# Side-chain replacements in a nanobody against a DUF3060 protein

The target is a DUF3060 domain-containing protein from Streptomyces tanashiensis, possibly just one domain of it. Its site spans several strands and adjoining loops, mixing hydrophobic side chains with positively charged ones.

Target sequence: MAVDASRLTHTCAAADSVKVTAESAKVTLLGACASVVVEGLNNRLWVTATKVLEFTLFSEDNVAFCRSFPDDVTVMGLRNLPIACRER

Starting nanobody: EVQLVESGGGVVQPGRSLRLSCAASGFTFSEYAMHWVRQAPGKGLEWIGNIDSGGSTDYNPSLKSLVTISRDDSTNTLYLQMNSLRAEDTAIYYCARFGGPGGDPFDPDGPEYWGKGTLVTVSS

Modelled complex:
């Protein structure tokens, strides 16, 4: 799945792979994704859960908040930030 | 005007401990979750952890045993305690506010504020 809209809410199925190529988008991903890949500029992501989180070499200034920290995180590109805060 | 100013960085030997401070002004500090983020030379940003308005903390799992975040709302100060420092902990350390009032740790629609950073060098 590719995300190119300025604002999107999507509920992942367990096998879903999401790629964000937008610029300045606000993306909410509900459920548990298999992977989230960010290849855009200045995007803000709220992610409930994903196994894989990647910021590609071409991505810049993105922030992804994950309610649970992903199993695999790869941060390339410039000024990209994965953060997490478990809700108790 | 929101301002965040980190201090306490410097050169330390491996195995030592260091406490960083972040002085906050321009907002009601006690109402916001606060974050620590670091960036090692030539590397990407690495989230260290946060502390919510109630004092509960969450940490990057890879750093959980090495760091402690605390806050003092009476002095508007955020702290990062780092123990058993290693060469790979050499980085610029930033404090940041990503959320809105009421303790939300991240607001994708809200403003984000970063400090200027403080450099920690772990070297023999």
């Amino acid at each position: 799945m590719a995300v190119d809209a300025s604002r999107l809410t999507h509920t992942c199925a367990a096998a879903d792979s999401v790629k964000v190529t937008a610029e300045s988008a606000k993306v909410t991903l509900l459920g548990a994704c298999a992977s989230v890949v960010v290849e855009g500029l200045n995007n803000r992501l709220w992610v409930t859960a994903t196994k894989v989180l990647e910021f590609t070499l071409f991505s810049e200034d993105n922030v992804a908040f994950c309610r649970s920290f992903p199993d695999d995180v790869t941060v390339m590109g410039l000024r990209n930030l994965p953060i997490a805060c478990r809700e108790r | 005007e929101v301002q965040l100013v980190e201090s306490g960085g410097g050169v330390v030997q491996p195995g030592r401990s260091l406490r960083l401070s972040c002085a906050a002004s321009g907002f009601t500090f006690s109402e916001y979750a606060m974050h620590w983020v670091r960036q090692a030379p030539g590397k990407g940003l690495e989230w260290i952890g946060n502390i919510d308005s109630g004092g509960s903390t969450d940490y990057n799992p890879s750093l959980k045993s090495l760091v402690t975040i605390s806050r003092d709302d009476s002095t508007n100060t955020l702290y990062l305690q780092m123990n058993s420092l290693r060469a790979e902990d050499t980085a610029i350390y930033y404090c940041a506010r990503f959320g809105g009032p009421g303790g939300d740790p991240f607001d994708p629609d809200g403003p984000e504020y970063w400090g200027k950073g403080t450099l920690v060098t772990v070297s023999s």

All structures and binding effects here come from computer prediction, not laboratory measurement. Residues are numbered sequentially along each chain, without an antibody numbering scheme. Each step alters the parent sequence, meaning the best design so far.

## Step 1: D58P and E112D

Do D58P and E112D compromise predicted binding relative to the parent sequence?

Result: Yes, severely. In the parent, D58 in CDR2 forms a salt bridge with target R86, and E112 in CDR3 forms one with target R44. Proline removes one charge and aspartate shortens the other's reach, but the variant cannot be placed reliably, so its contacts are unknown.

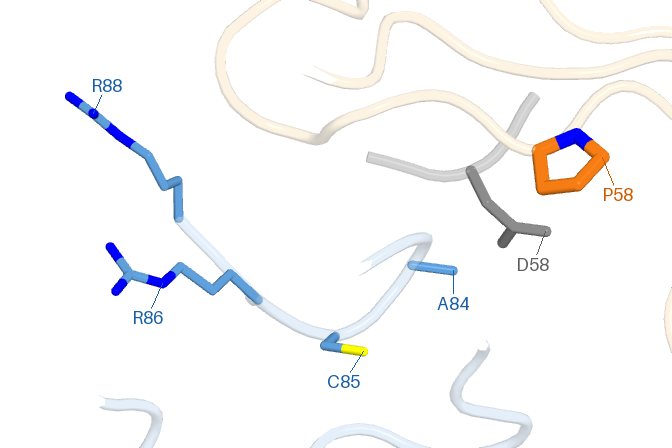
D58P is shown near target A84, C85, R86 and R88, with the old side chain gray, the new one orange and target residues blue. In every panel, a dashed line is a polar contact in that particular model; the discussion ignores those that don't recur across predictions.

## Step 2: D104L, F106I and E112D

Is the modelled effect of D104L, F106I and E112D on affinity enhancing, neutral or detrimental?

Result: Detrimental. These CDR3 replacements shift the pose. Binder F106 lies against target R44, V63, F65 and I83, whereas I106 meets F65 and C85 and makes a backbone hydrogen bond to W46. D112 loses the salt bridge to target R44, and position 104 remains marginal.

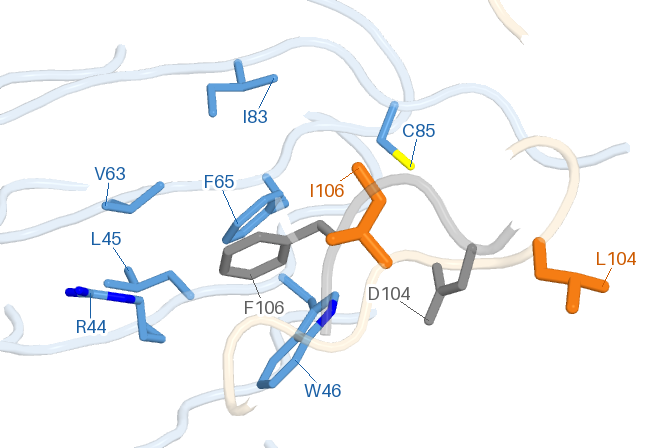
F106I and D104L are shown with target residues including R44, W46, F65 and C85.

## Step 3: P108E

Is the P108E variant predicted to be the better binder?

Result: Yes, and P108E is carried forward. This CDR3 position only grazes target K26 and R44 before, and K26 afterward. The pose shifts: binder F98 gains target F65, while binder F106 leaves target V63 and I83. Removing proline may let the loop settle differently.

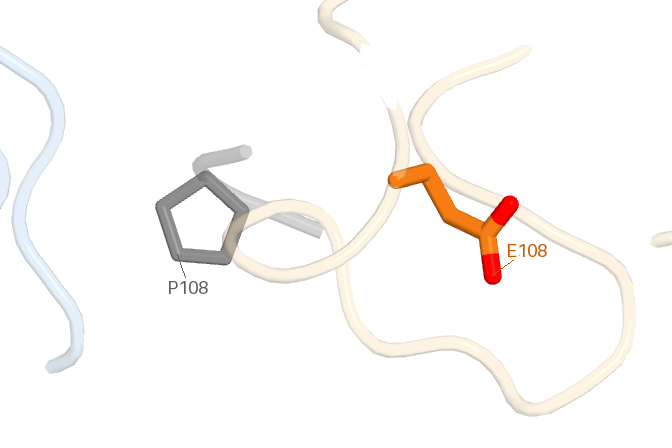
P108E is shown with the old binder laid onto the new pose.

## Step 4: E112L

Claim: E112L improves predicted binding over the parent sequence. Agree or disagree?

Result: Disagree; it is predicted to bind worse. Leucine still rests against target R44 but cannot form the salt bridge. Binder framework residues L45 and W114 also lose target L81, although binder W47 gains it, so the cost may not be purely local.

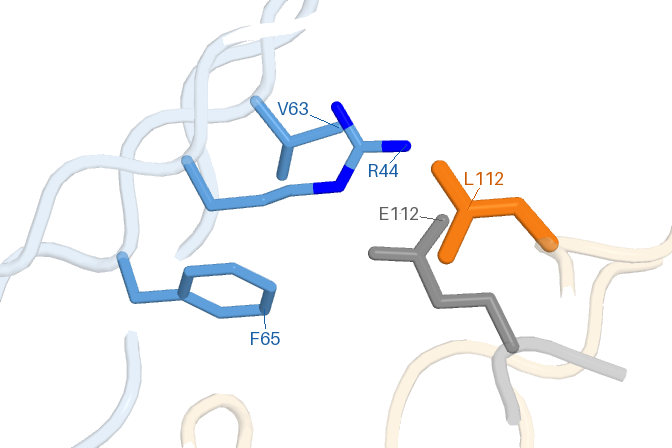
E112L is shown beside target R44, V63 and F65.

## Step 5: A33S and T57Q

Do A33S and T57Q weaken modelled binding?

Result: No, the variant roughly matches the parent sequence, which stays. Position 33 in CDR1 makes no lasting contact either way, and Q57 in CDR2 merely brushes target R86, with which threonine has no stable contact.

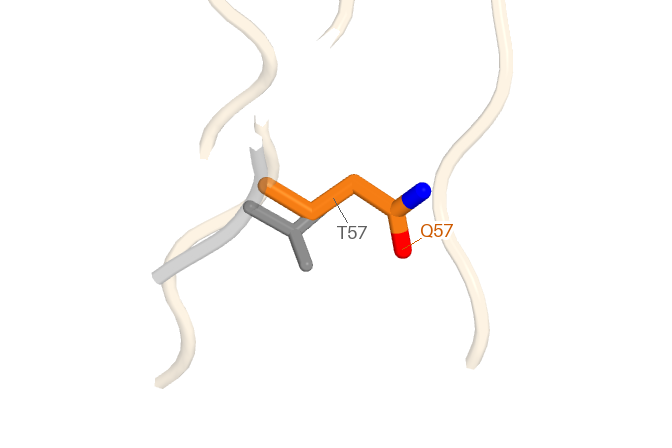
T57Q is shown with no target residue close enough to draw.

## Step 6: E108P and E112D

How do E108P and E112D rate for predicted affinity: enhancing, neutral or detrimental?

Result: Detrimental. D112 keeps the salt bridge to target R44 but no longer packs against it. P108 loses a light touch on target K26, and binder N50 loses its hydrogen bond to the backbone of target A84. Undoing step 3 plausibly contributes.

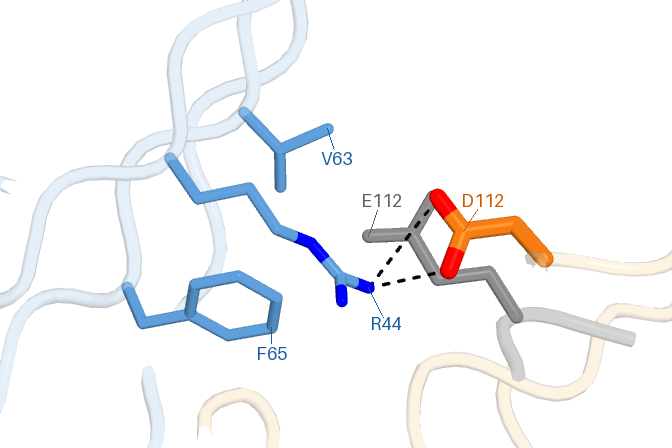
E112D is shown beside target R44, V63 and F65.

## Step 7: D58P and F106V

Is the variant with D58P and F106V expected to bind better?

Result: No, it is predicted worse. Binder F106 now nestles among target K26, R44, L45, W46, F65 and R88, of which the smaller valine keeps only W46. P58 gives up the salt bridge to target R86. Either loss could account for the decline.

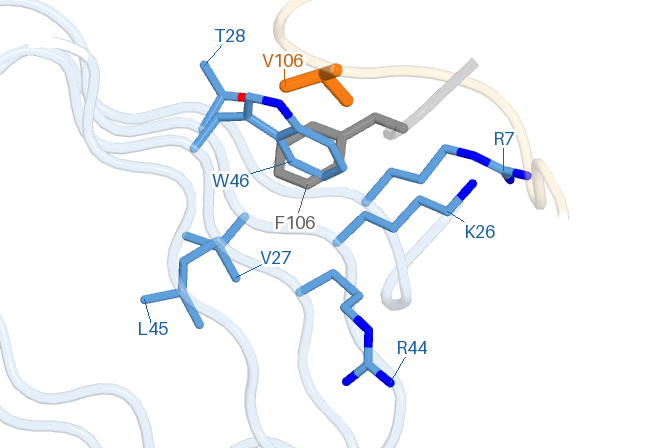
F106V is shown with target residues including K26, R44, L45 and W46.

## Step 8: F98V and D107E

Claim: F98V with D107E makes a better binder in the model. Agree or disagree?

Result: Agree; predicted binding improves, and both CDR3 replacements are kept. V98 retains target F65 and I83 while releasing L81. Where D107 has no stable contact, E107 forms salt bridges with target R7 and R88, probably through its longer reach, and a backbone hydrogen bond to K26. Binder W47 also gains target P82.

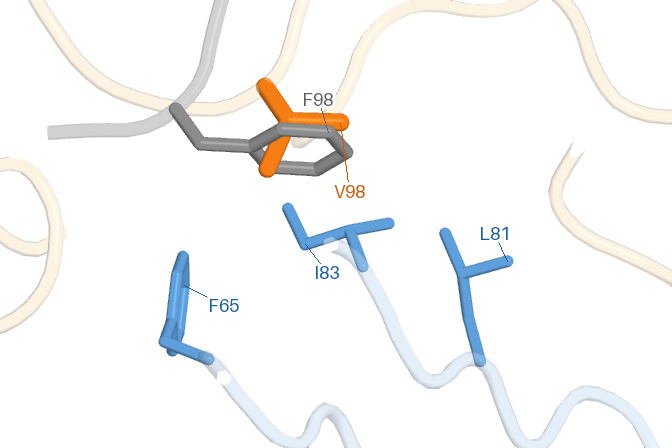
F98V is shown against target F65, L81 and I83.

## Step 9: A33S, S56D and V98F

Do A33S, S56D and V98F compromise computed binding?

Result: Yes, they do. Position 33 stays off the target, and position 56 in CDR2 still only skims target R86. F98 regains target L81, but binder H35, W47 and D104 lose target I83, P82 and R88, respectively. The larger ring may disturb the surrounding fit.

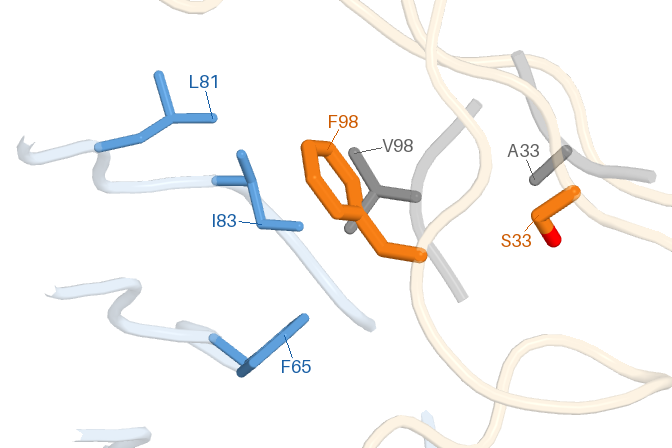
V98F and A33S are shown with target F65, L81 and I83.

## Step 10: S56D and P105G

Are S56D and P105G enhancing, neutral or detrimental for predicted affinity?

Result: Strongly detrimental. P105 in CDR3 sits against target F65 and C85, whereas glycine only grazes W46. D56 drifts from target R86, and binder F106 loses its hold on target K26. Glycine may remove both packing surface and useful stiffness, though its effect is not isolated.

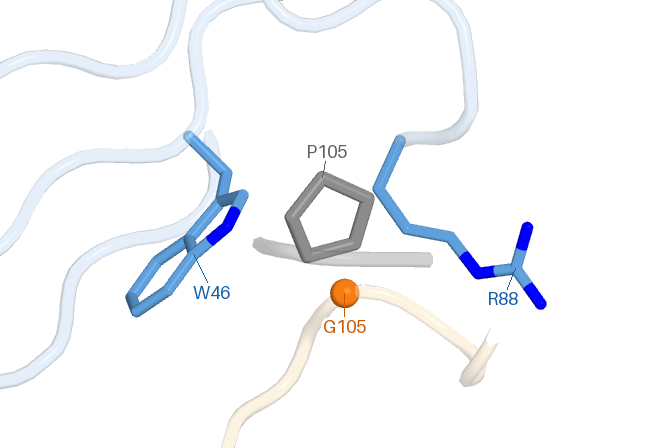
P105G is shown near target W46 and R88, with the old binder laid onto the new pose.

## Step 11: T57N and D109I

Is the variant with T57N and D109I predicted to be the better binder?

Result: No, it is predicted far worse. In CDR3, D109I trades a salt bridge with target K26 for packing on R44, and binder F106 loses its backbone hydrogen bond to that lysine. N57 gains a backbone hydrogen bond to target R86, apparently too little to compensate.

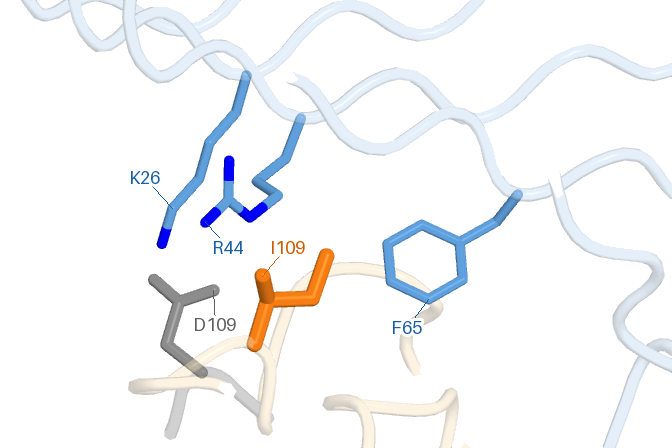
D109I is shown with target K26, R44 and F65.

## Step 12: T57Q

Claim: T57Q is expected to outdo the parent sequence. Agree or disagree?

Result: Disagree; predicted binding is about equal, and the parent stays. Both polar side chains make only glancing contact with target R86, so little changes at the interface.

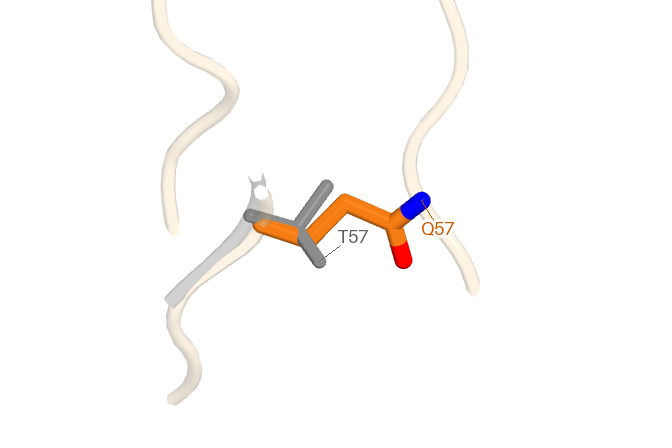
T57Q is shown in close-up, without target residues.

## Step 13: S56D, F106L and E112K

Do S56D, F106L and E112K compromise predicted binding?

Result: No, the variant about matches the parent sequence, which is retained. Leucine preserves the packing of binder F106 except at target K26. D56 makes no lasting contact, and K112 loses the salt bridge to target R44. New contacts may compensate, including binder P105 with target W46 and binder P111 with target L81.

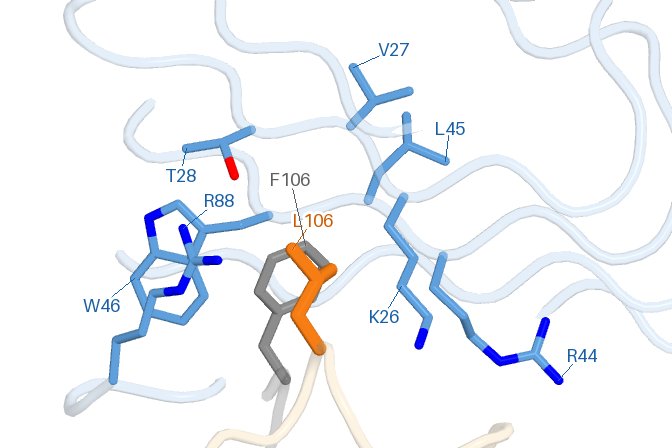
F106L is shown with target residues including K26, R44, W46 and R88.

## Step 14: F106N

Is the computed effect of F106N on affinity enhancing, neutral or detrimental?

Result: Detrimental, by a wide margin. Asparagine keeps none of phenylalanine's contacts with target K26, R44, L45, W46, F65 and R88, and binder E107 loses its bridge to target R88. A small polar group seems poorly suited to a patch of aromatic rings and long side-chain stems.

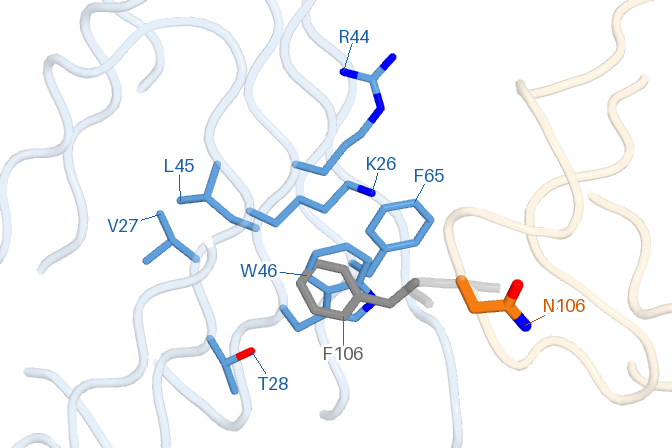
F106N is shown with target residues including K26, R44, W46 and F65.

## Step 15: E31K, G54S and E112V

Is the variant with E31K, G54S and E112V predicted to bind better?

Result: Yes, and all three replacements are carried forward. Positions 31 in CDR1 and 54 in CDR2 have no stable contact before or after. V112 gives up the salt bridge and only brushes target R44 and V63, while binder G110 gains a backbone hydrogen bond to target R44. That bond may help, but the contacts do not reveal which replacement matters.

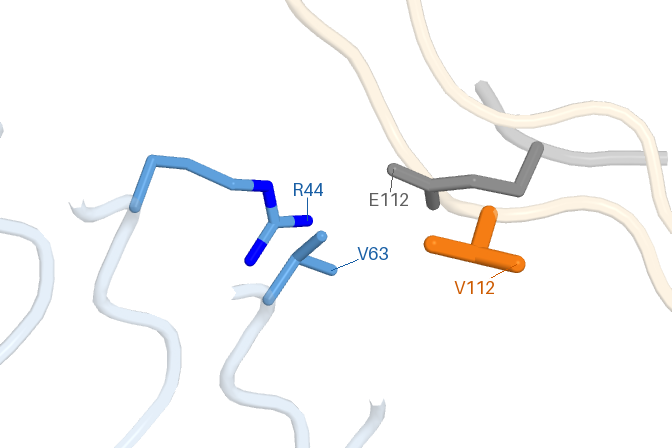
E112V is shown beside target R44 and V63.

## Step 16: P105M and E107D

Claim: P105M with E107D strengthens modelled binding. Agree or disagree?

Result: Disagree; modelled binding weakens. Methionine keeps proline's contacts with target F65 and C85. The shorter D107 loses the bridges to target R7 and R88 and the hydrogen bond to K26, while binder F106 loses part of its grip. Negative charge alone appears insufficient at 107, though methionine may also alter the loop.

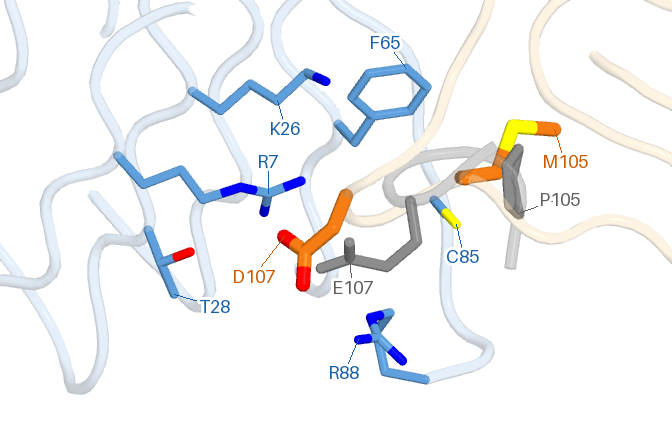
E107D and P105M are shown with target residues including R7, K26, F65 and R88.

## Step 17: D58S, F106Y and E107A

Do D58S, F106Y and E107A compromise expected binding?

Result: Yes, greatly. S58 and A107 lack the charges that pair with target R86, R7 and R88. Y106 lies against target F65, I83 and C85, leaving most of phenylalanine's patch, and binder W47 and N60 lose target F69. No single replacement can be assigned the loss.

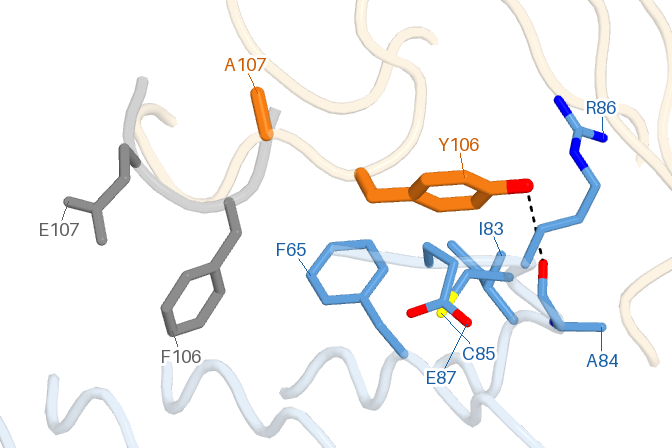
F106Y and E107A are shown near target residues including F65, I83 and C85, with the old binder laid onto the new pose.

## Step 18: V98F

Is V98F enhancing, neutral or detrimental for predicted affinity?

Result: Highly detrimental. Phenylalanine keeps target I83 but exchanges F65 for L81. Binder F106 loses its packing on target R44 and L45 and its hydrogen bond to K26. This lone replacement shows that valine is favored in this parent, perhaps because extra bulk displaces CDR3.

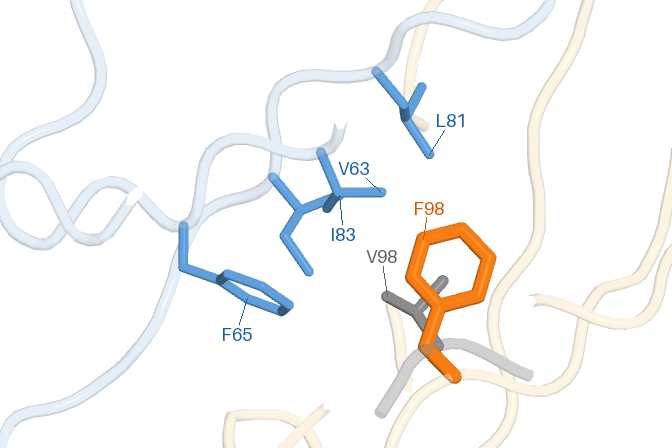
V98F is shown with target V63, F65, L81 and I83.

## What does this target want from a binder?

The best design comes from step 15. It carries E31K, G54S, F98V, D107E, P108E and E112V, and is predicted to bind far better than the start, with a confidently modelled interface.

Final sequence: EVQLVESGGGVVQPGRSLRLSCAASGFTFSKYAMHWVRQAPGKGLEWIGNIDSSGSTDYNPSLKSLVTISRDDSTNTLYLQMNSLRAEDTAIYYCARVGGPGGDPFEEDGPVYWGKGTLVTVSS

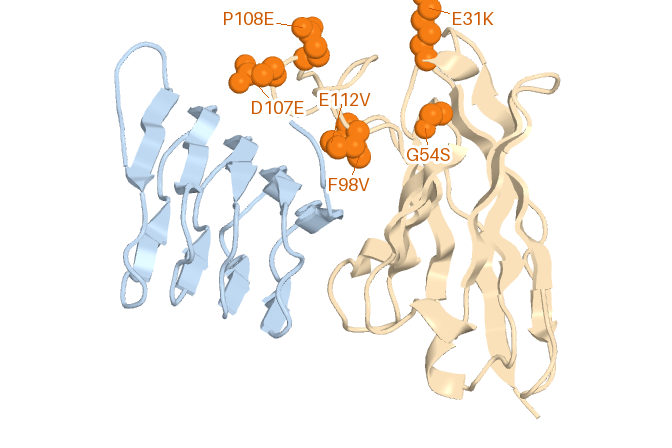
The final complex shows the target in pale blue, the binder in pale orange and side chains that differ from the start as orange spheres.

The predictions favor a large hydrophobic side chain at binder position 106, against the patch around target W46 and F65. Phenylalanine serves, and leucine is tolerated in one combination. They also favor compact valine at 98 against target F65 and I83, and glutamate over proline at 108. Binder P105 covers target F65 and C85, while the unvaried framework residues V37, L45, W47, N60, P61 and W114 together cover target F69, R79 and L81 through A84.

Around this core, the favored design pairs acids with target arginines: binder D58 with R86, and binder E107 with R7 and R88. Binder D109 rests on target K26. The salt bridge from binder 112 appears dispensable in some settings, since leucine alone fares worse but valine belongs to an improved combination.

The predictions argue most directly against asparagine at 106 and restoring phenylalanine at 98. Removing the acid at 58 or 109, shortening E107, placing glycine at 105 or aspartate at 112, and using isoleucine, valine or tyrosine at 106 also look unfavorable, though each appears only alongside other replacements.